The starting design, an antibody Fv, had no pose that could be trusted against its target, a DUF4351 domain-containing protein from Moorena. All structures and outcomes here were computed, not measured.

Target: MEKGREWLLEVLRIRFEDVPRELVETINQIKEDSMLTMLHRQAITIASVEEFMVVVNQQLASGEQSSEESGT

Starting design: VH: EVQLVQSGAEVKKPGESLKISCKGSGYDFTRYGIGWVRQMPGKGLEWMGDIIPKFSLITYSEKFKVQVTISADKSISTAYLQWSSLKASDTAMYYCARNLSGFLLPWTSPFAYWGQGTLVTVSS VL: DIVMTQTPLSLSVTPGQPASISCRSSQSLLDRLGNNALHWYLQKPGQSPQLLIYKASNRDSGVPDRFSGSGSGTDFTLKISRVEAEDVGVYYCSQSQNATRTFGQGTKVEIK

Predicted complex (target, then binder):
């Protein structure tokens, strides 16, 4: 769990030089392995830190886990 | 310290355009979301939309997304709310407000700092 | 849209007595970090709204401890342990889930 958060943060820092402090703090609060795994996969392929923050917000919202599956 | 100062009251006629402003000071303007909230006379609060100036990310309420334009000018730390053609039903008090948290989206962040409001009156 | 329903819509209270306001959401406001995206605001007569309680139970800086928030998921409560004259105004609950925001209808609190 803690190692999963550290690896996610490292990927973000490698890809995006300006990682907001509040995003780092939020990632450090994530307790679900499944969420960290999904976010890790997104961090590798996502185009910008802005798009990554949208994904994080959607995952944290209880009603937003259903991003449109057709829009994969 | 943190202050949001809005432009002054407006008296307009239907069909006229209008742009009202909200100037933020005492913090890094670009890193916090600014939202706009309408309050019609004698009514409750209605969220209109948010902007995150650093990324020009704008989220509109479905009700307002075709009625107003939200924007910001980072060089002067100012957010804007704009109508191309006012209606009498736009008569209301308009507040700007800043998120508590600098995490960019409004998903868990309340409005911690509020402007003084801009009264817009639209009448024939 | 997440609908926020407040009860009562109006409340008349004898000074020094408690007051309680209920807020119900049409869906859970609990996020995956264990926070509730539910906030309380007070709008005193002639003033801008001010934040009282954020994330269901956290008092904002400078808010007296006679104000408390509780609840989780869909049911939330704001309590004022002893209402004072300066507490008059309209209380709003608000959700900030799903990158959108909704306010309740407001509860007007008056002194008898």
């Amino acid at each position: 769990m803690e190692k999963g958060r550290e690896w996610l943060l490292e990927v973000l820092r490698i890809r995006f030089e300006d990682v907001p402090r509040e995003l780092v703090e939020t990632i450090n609060q994530i307790k679900e392995d499944s969420m960290l795994t999904m976010l890790h996969r997104q961090a590798i392929t996502i185009a910008s830190v802005e798009e990554f923050m949208v994904v994080v917000n959607q995952q944290l919202a209880s009603g937003e886990q259903s991003s449109e599956e057709s829009g994969t | 310290e943190v202050q949001l100062v809005q432009s002054g009251a407006e008296v307009k006629k239907p069909g006229e355009s209008l742009k009202i402003s909200c100037k933020g000071s005492g913090y890094d303007f670009t890193r916090y979301g600014i939202g706009w909230v309408r309050q019609m006379p004698g009514k409750g609060l209605e969220w209109m939309g948010d902007i995150i100036p650093k990324f020009s990310l704008i989220t509109y309420s479905e009700k307002f997304k075709v009625q107003v334009t939200i924007s910001a000018d980072k060089s002067i730390s100012t957010a804007y709310l704009q109508w191309s053609s006012l209606k009498a039903s736009d008569t209301a008090m308009y507040y700007c407000a800043r998120n508590l948290s600098g995490f960019l989206l409004p998903w868990t962040s309340p409005f911690a700092y509020w402007g003084q409001g801009t009264l817009v009156t639209v009448s024939s | 849209d997440i609908v926020m329903t407040q009860t009562p819509l109006s409340l008349s209270v004898t000074p020094g007595q408690p007051a309680s306001i209920s807020c119900r959401s049409s869906q859970s406001l609990l996020d995956r970090l264990g926070n509730n995206a539910l906030h309380w605001y007070l709008q005193k007569p002639g003033q801008s709204p001010q934040l009282l309680i954020y994330k269901a139970s956290n008092r904002d800086s400078g808010v007296p401890d006679r104000f408390s928030g509780s609840g989780s998921g869909t049911d939330f409560t704001l309590k004022i342990s002893r209402v004072e004259a300066e507490d008059v105004g309209v209380y709003y609950c608000s959700q900030s889930q799903n990158a959108t925001r909704t306010f309740g209808q407001g509860t007007k609190v008056e002194i008898k």

Numbering runs sequentially along each chain. Binder residues are marked heavy or light, and unmarked ones belong to the target.

## Candidate 1

Heavy F103W/light N98G changed both third CDR loops, where the old residues had no reliable contacts. The result was a predicted gain in binding over the start, and both mutations were kept. Heavy W103 lay against M53, its backbone hydrogen-bonded to N57, while light G98 grazed A61 and G63. A larger ring, relieved crowding or both could have helped.

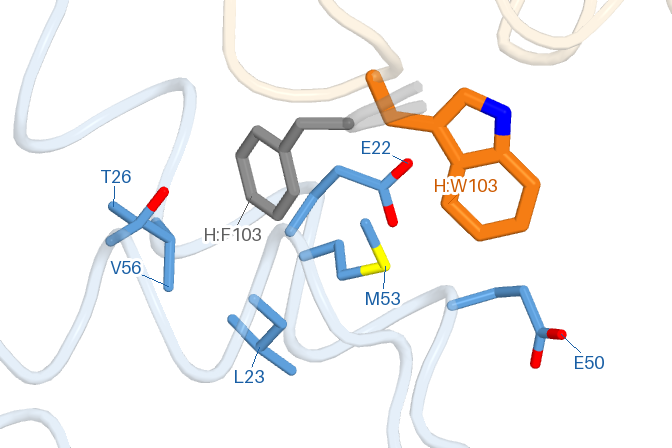
Heavy F103W near E22, M53 and V56, with the old side chain gray, the new orange and target residues blue. Dashes in these pictures mark polar contacts in a single prediction; the text follows the consensus of the predictions, so the two can differ.

## Candidate 2

Heavy R31N/light L33T replaced an arginine salt-bridged to E22 and a leucine nestled among T26, Q29, I30 and L60. Together they made predicted binding far worse and were dropped. No dependable pose remained, perhaps through lost charge pairing, lost hydrophobic surface or both.

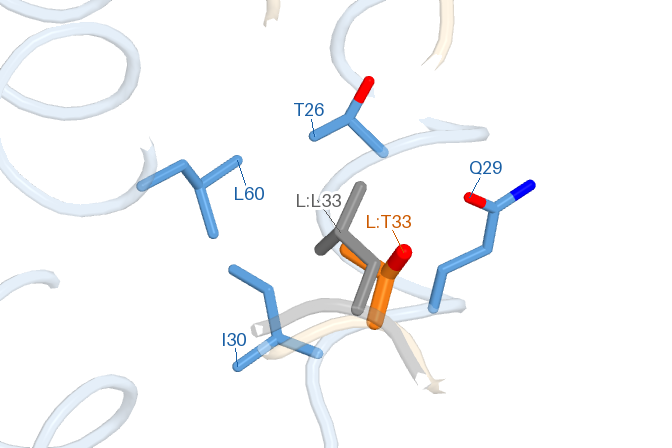
Light L33T among T26, Q29, I30 and L60.

## Candidate 3

Light R32Y changed an arginine that paired with E32, hydrogen-bonded to S62 and the backbone of Q59 and E64, and leaned on M35. Had it been adopted, the target would be expected to be held far more weakly. The pose became uncertain, plausibly because tyrosine lacks arginine's charge and multiple hydrogen-bond donors.

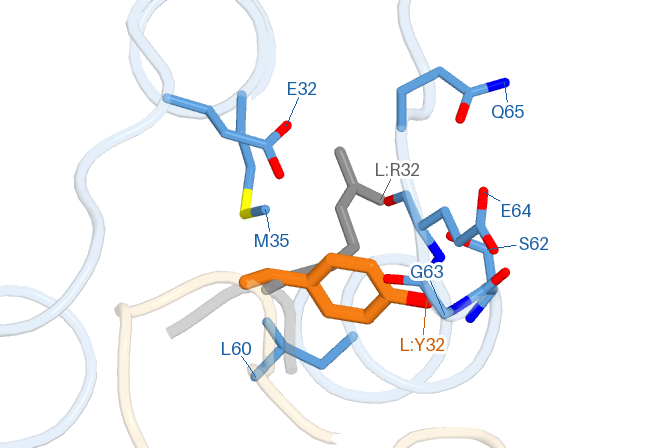
Light R32Y laid onto the earlier pose, near E32, M35 and S62.

## Candidate 4

Heavy W103R/light L33I altered the tryptophan on M53 and the leucine beside I30 and L60. The short version: likely far worse binding, so neither stayed. The Fv could not be placed reliably. Either a charge against methionine or a differently branched side chain could have been responsible.

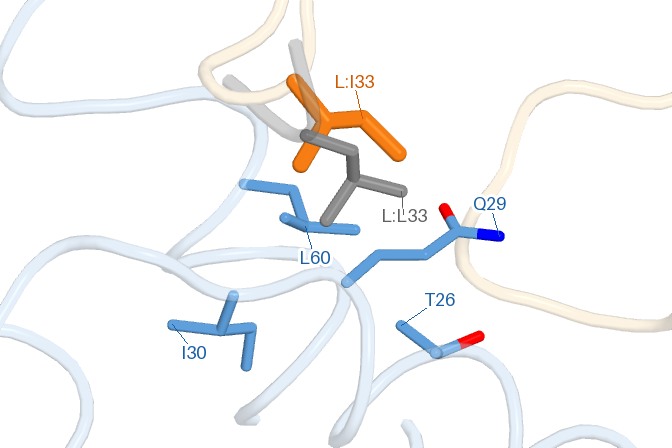
Light L33I beside T26, Q29, I30 and L60.

## Candidate 5

Heavy F55N/light R32H replaced a ring resting on E50 and V54 and the arginine paired with E32. This one was probably looser than the best design so far and was set aside. Its pose was unresolved. Asparagine offers little nonpolar surface and histidine is short and mostly neutral, so either may have contributed.

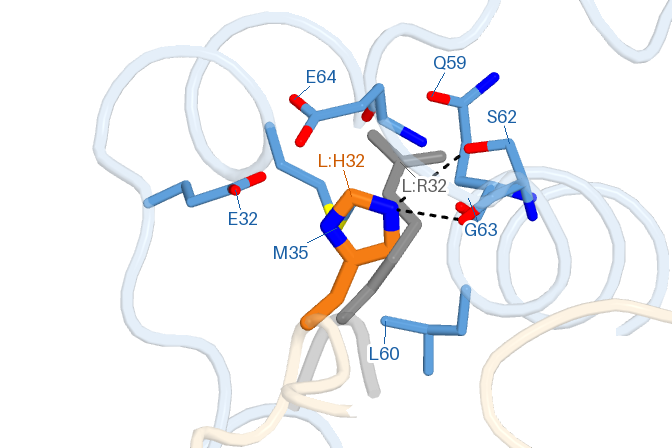
Light R32H near E32, M35, Q59 and S62.

## Candidate 6

Heavy W107A trimmed a tryptophan that hydrogen-bonded to N57 and covered N57, L60 and A61. It amounted to a predicted upgrade in binding and was carried forward. Alanine retained only A61, but heavy W103 now reached E22. Less bulk may have let CDR-H3 settle more favorably.

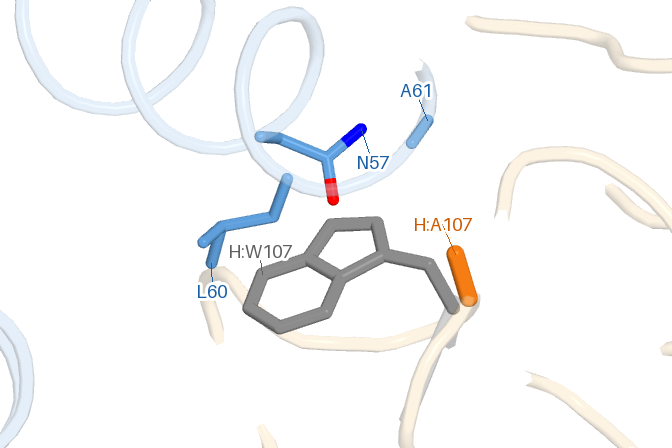
Heavy W107A beside N57, L60 and A61.

## Candidate 7

Heavy I52L/light Q97L changed two marginal contacts, the isoleucine brushing N57 and the glutamine skimming L60, G63 and E64. Computed binding showed a loss against the best design so far, and both were discarded. Heavy L52 still brushed N57, light L97 found no steady partner, and the pose shifted, costing light A99 its hold on A61. Either mutation might have unsettled the fit.

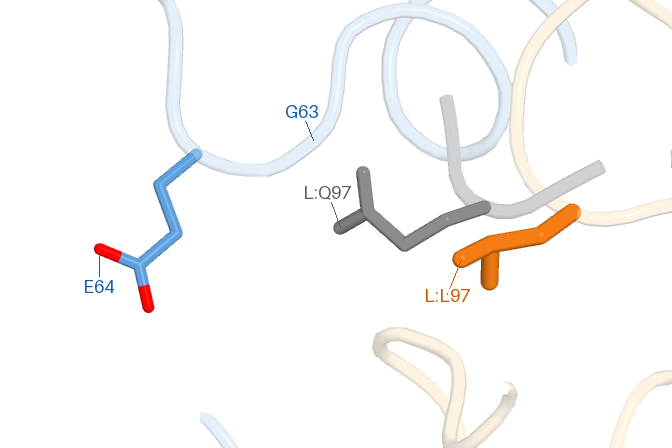
Light Q97L near G63 and E64.

## Candidate 8

Light A99R enlarged an alanine that touched A61 and shared a main-chain hydrogen bond with it. The mutation made modelled binding worse and was not kept. Arginine stayed against A61 and formed a salt bridge to E69, while E22 passed from heavy W103 to heavy L104. The main-chain bond was gone, and the new bridge apparently did not compensate.

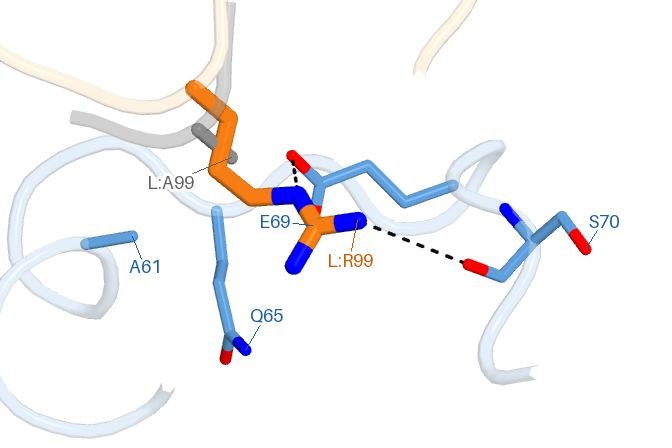
Light A99R near A61, Q65 and E69.

## Candidate 9

Heavy F55G/heavy W103E replaced the phenylalanine on V54 and the tryptophan on E22 and M53. Adopting them would have left a far weaker predicted grip, so both rings stayed. No credible pose emerged. Lost aromatic packing was a likely cause, perhaps compounded by repulsion between the new glutamate and E22.

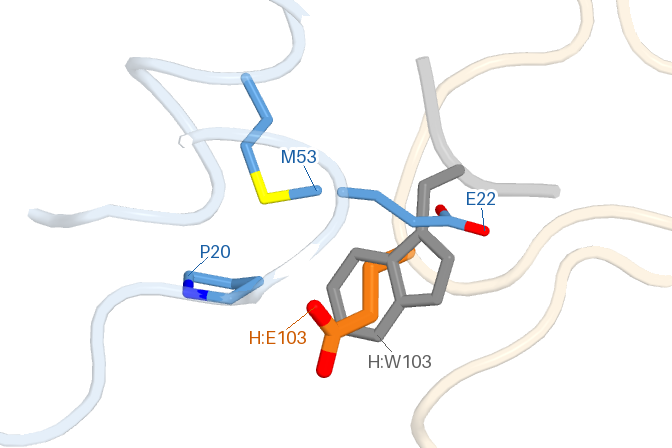
Heavy W103E near P20, E22 and M53.

## Candidate 10

Heavy L57Q put an amide where leucine had rested on the target's N57. In short, there was likely no change in binding, and leucine remained. Glutamine only grazed N57, suggesting that the leucine's contact had been worth little.

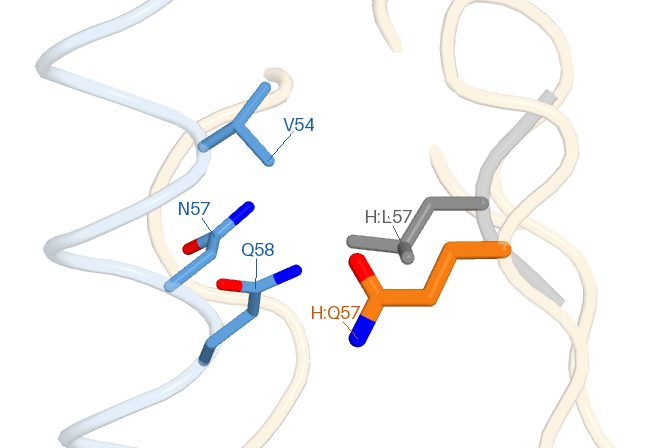
Heavy L57Q near V54, N57 and Q58.

## Candidate 11

Light G98E added an acidic side chain where glycine had skimmed L60, A61 and G63. It was flagged as probably far looser than the best design so far and dropped. The pose lost definition. This spot may leave little room for a side chain, particularly a negative one near E64.

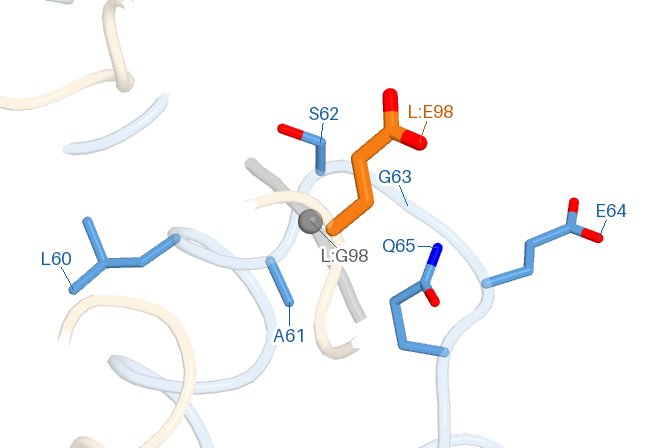
Light G98E beside L60, A61, G63 and E64.

## Candidate 12

Light L33N swapped the leucine against Q29, I30 and L60 for a polar residue of similar size. This was a large downgrade in expected binding and went no further. With no trustworthy pose left, the simplest inference was that this patch needs a hydrophobic partner.

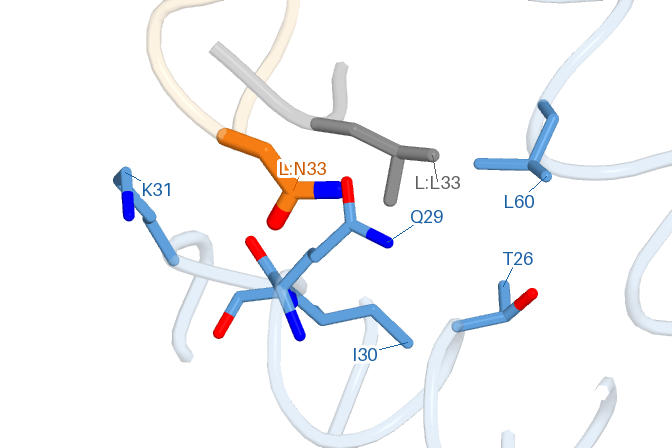
Light L33N laid onto the earlier pose, near Q29, I30 and L60.

## Candidate 13

Heavy F55M/heavy L57Y changed CDR-H2 residues resting on V54 and N57, respectively. Predicted binding showed a gain over the best design so far, and both were adopted. Methionine met E50, M53 and V54, while tyrosine spanned V54, N57 and Q58. Heavy K54 also gained a salt bridge to E50, and light N35 a hydrogen bond to Q29. Broader coverage of the helix probably helped, though neither mutation could be credited alone.

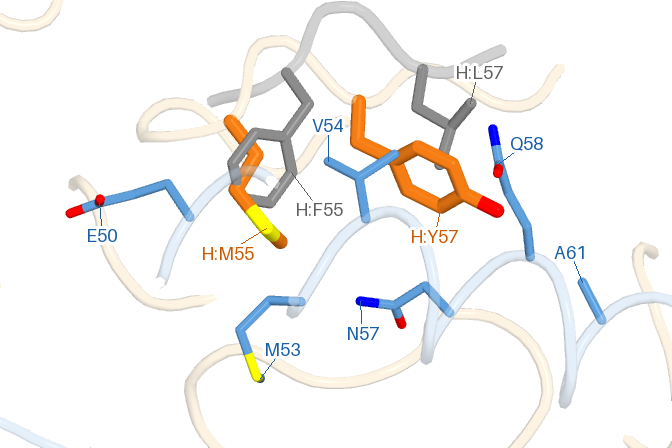
Heavy F55M/heavy L57Y along E50, M53, V54, N57 and Q58.

## Candidate 14

Heavy L105S/light L33M replaced two leucines sharing L60, the heavy one also meeting N57 and the light one T26, Q29 and I30. The pair made computed binding far worse and was rejected. In a shifted pose, serine scarcely reached N57, methionine kept only L60, and heavy K54 lost E50. Disrupting the hydrophobic cluster around L60 may have let the Fv slide.

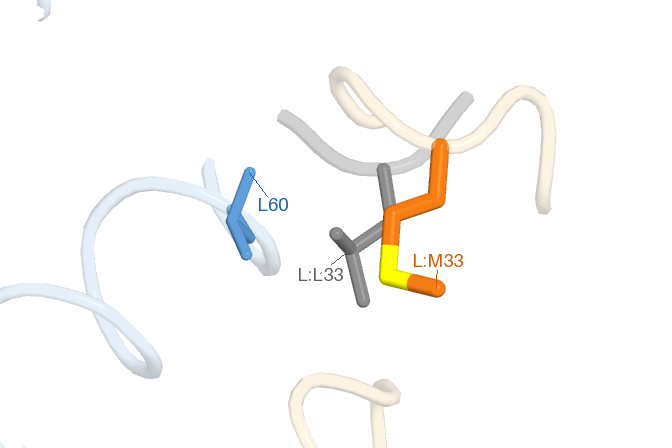
Light L33M beside L60, with the old binder laid onto the new pose.

## Candidate 15

Heavy P106A changed a CDR-H3 proline with no consistent target contact. With it, the target was predicted to be held more tightly, so it was kept. Alanine merely brushed N57, but heavy W103 gained V54 and heavy L104 gained E22 and L23, while CDR-H2 lost some packing. Releasing proline's backbone constraint may have helped its neighbors fit.

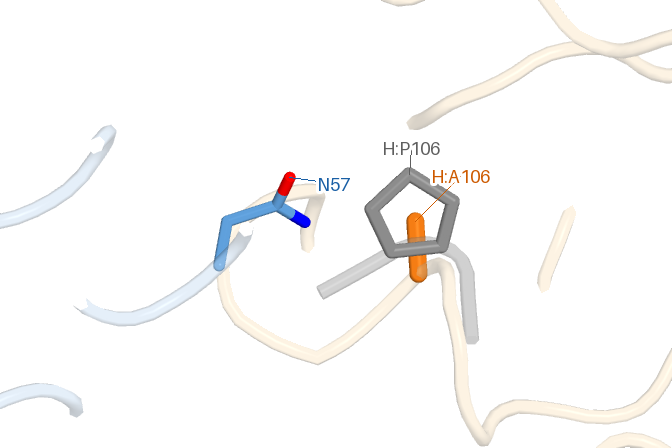
Heavy P106A near N57.

## Candidate 16

Light R32V shortened the arginine, by then salt-bridged to E32 and E69 and hydrogen-bonded to Q59 and S62. The short version: likely much worse binding, so arginine stayed. Valine touched E32, M35 and L60 and made a main-chain hydrogen bond with K31, apparently a poor substitute for the charged network.

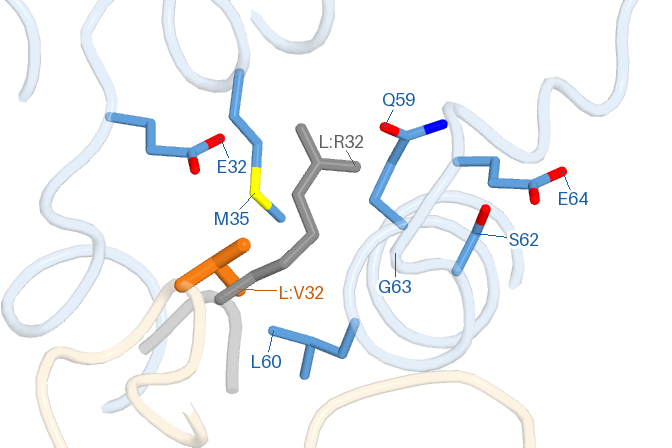
Light R32V near E32, M35, Q59 and L60.

## Candidate 17

Heavy M55F restored phenylalanine where methionine by then contacted only V54. It was probably tighter than the best design so far and was adopted. The ring covered both E50 and V54, perhaps offering the helix a broader, stiffer surface. This hinted that tyrosine had driven candidate 13, although heavy P106A had since changed the setting.

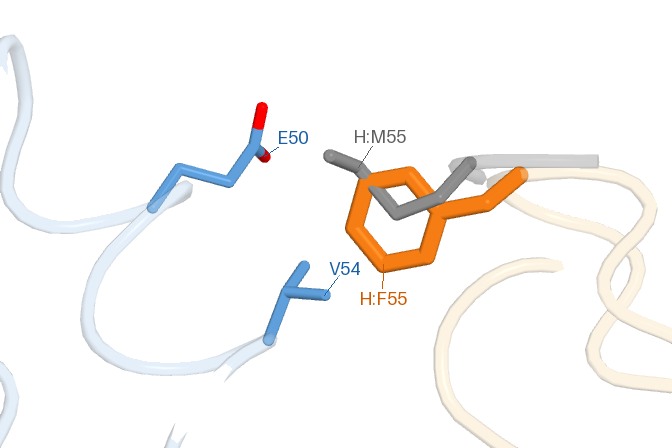
Heavy M55F against E50 and V54.

## What the target favored

Candidate 17 was the best overall, with a confidently modelled interface and far better predicted binding than the start. It carried heavy L57Y/F103W/P106A/W107A and light N98G.

Final design: VH: EVQLVQSGAEVKKPGESLKISCKGSGYDFTRYGIGWVRQMPGKGLEWMGDIIPKFSYITYSEKFKVQVTISADKSISTAYLQWSSLKASDTAMYYCARNLSGWLLAATSPFAYWGQGTLVTVSS VL: DIVMTQTPLSLSVTPGQPASISCRSSQSLLDRLGNNALHWYLQKPGQSPQLLIYKASNRDSGVPDRFSGSGSGTDFTLKISRVEAEDVGVYYCSQSQGATRTFGQGTKVEIK

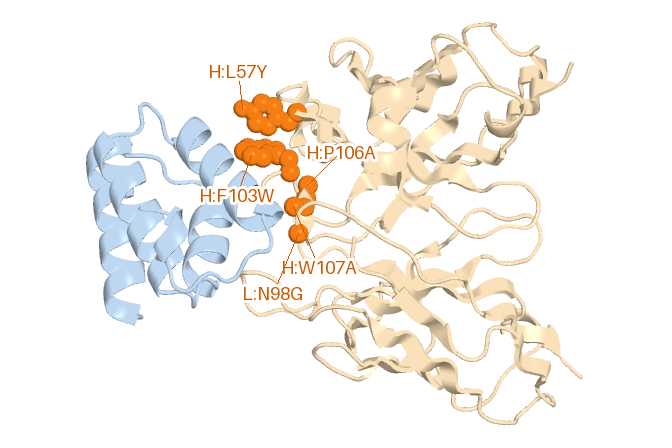
The final complex, with the target pale blue, the binder pale orange and side chains that differ from the start as orange spheres.

In the light chain, the predictions favored arginine at 32, pairing with E32 and hydrogen-bonding around Q59 to E64, and leucine at 33, tucked among T26, Q29, I30 and L60. Every candidate altering either fared worse, including single mutations at each. Beside the target's loop, they preferred small residues, light G98 and A99, the latter bonding to the backbone of A61. Light Q97 bonded to the backbone of G63, though it was never changed alone.

In the heavy chain, they favored aromatic rings at 55 and 103 along the helical face bearing E50, M53 and V54, although heavy 103 only ever changed alongside another position. Heavy K54 supplied a salt bridge, heavy L104 and L105 added hydrophobic packing, and the CDR-H3 backbone bonded to N57. Alanine suited heavy 106 and 107 better than the original proline and tryptophan.

The predictions argued against making the hydrophobic contacts polar, removing the charge at light 32, or placing long charged side chains at light 98 and 99, even where one offered a new salt bridge.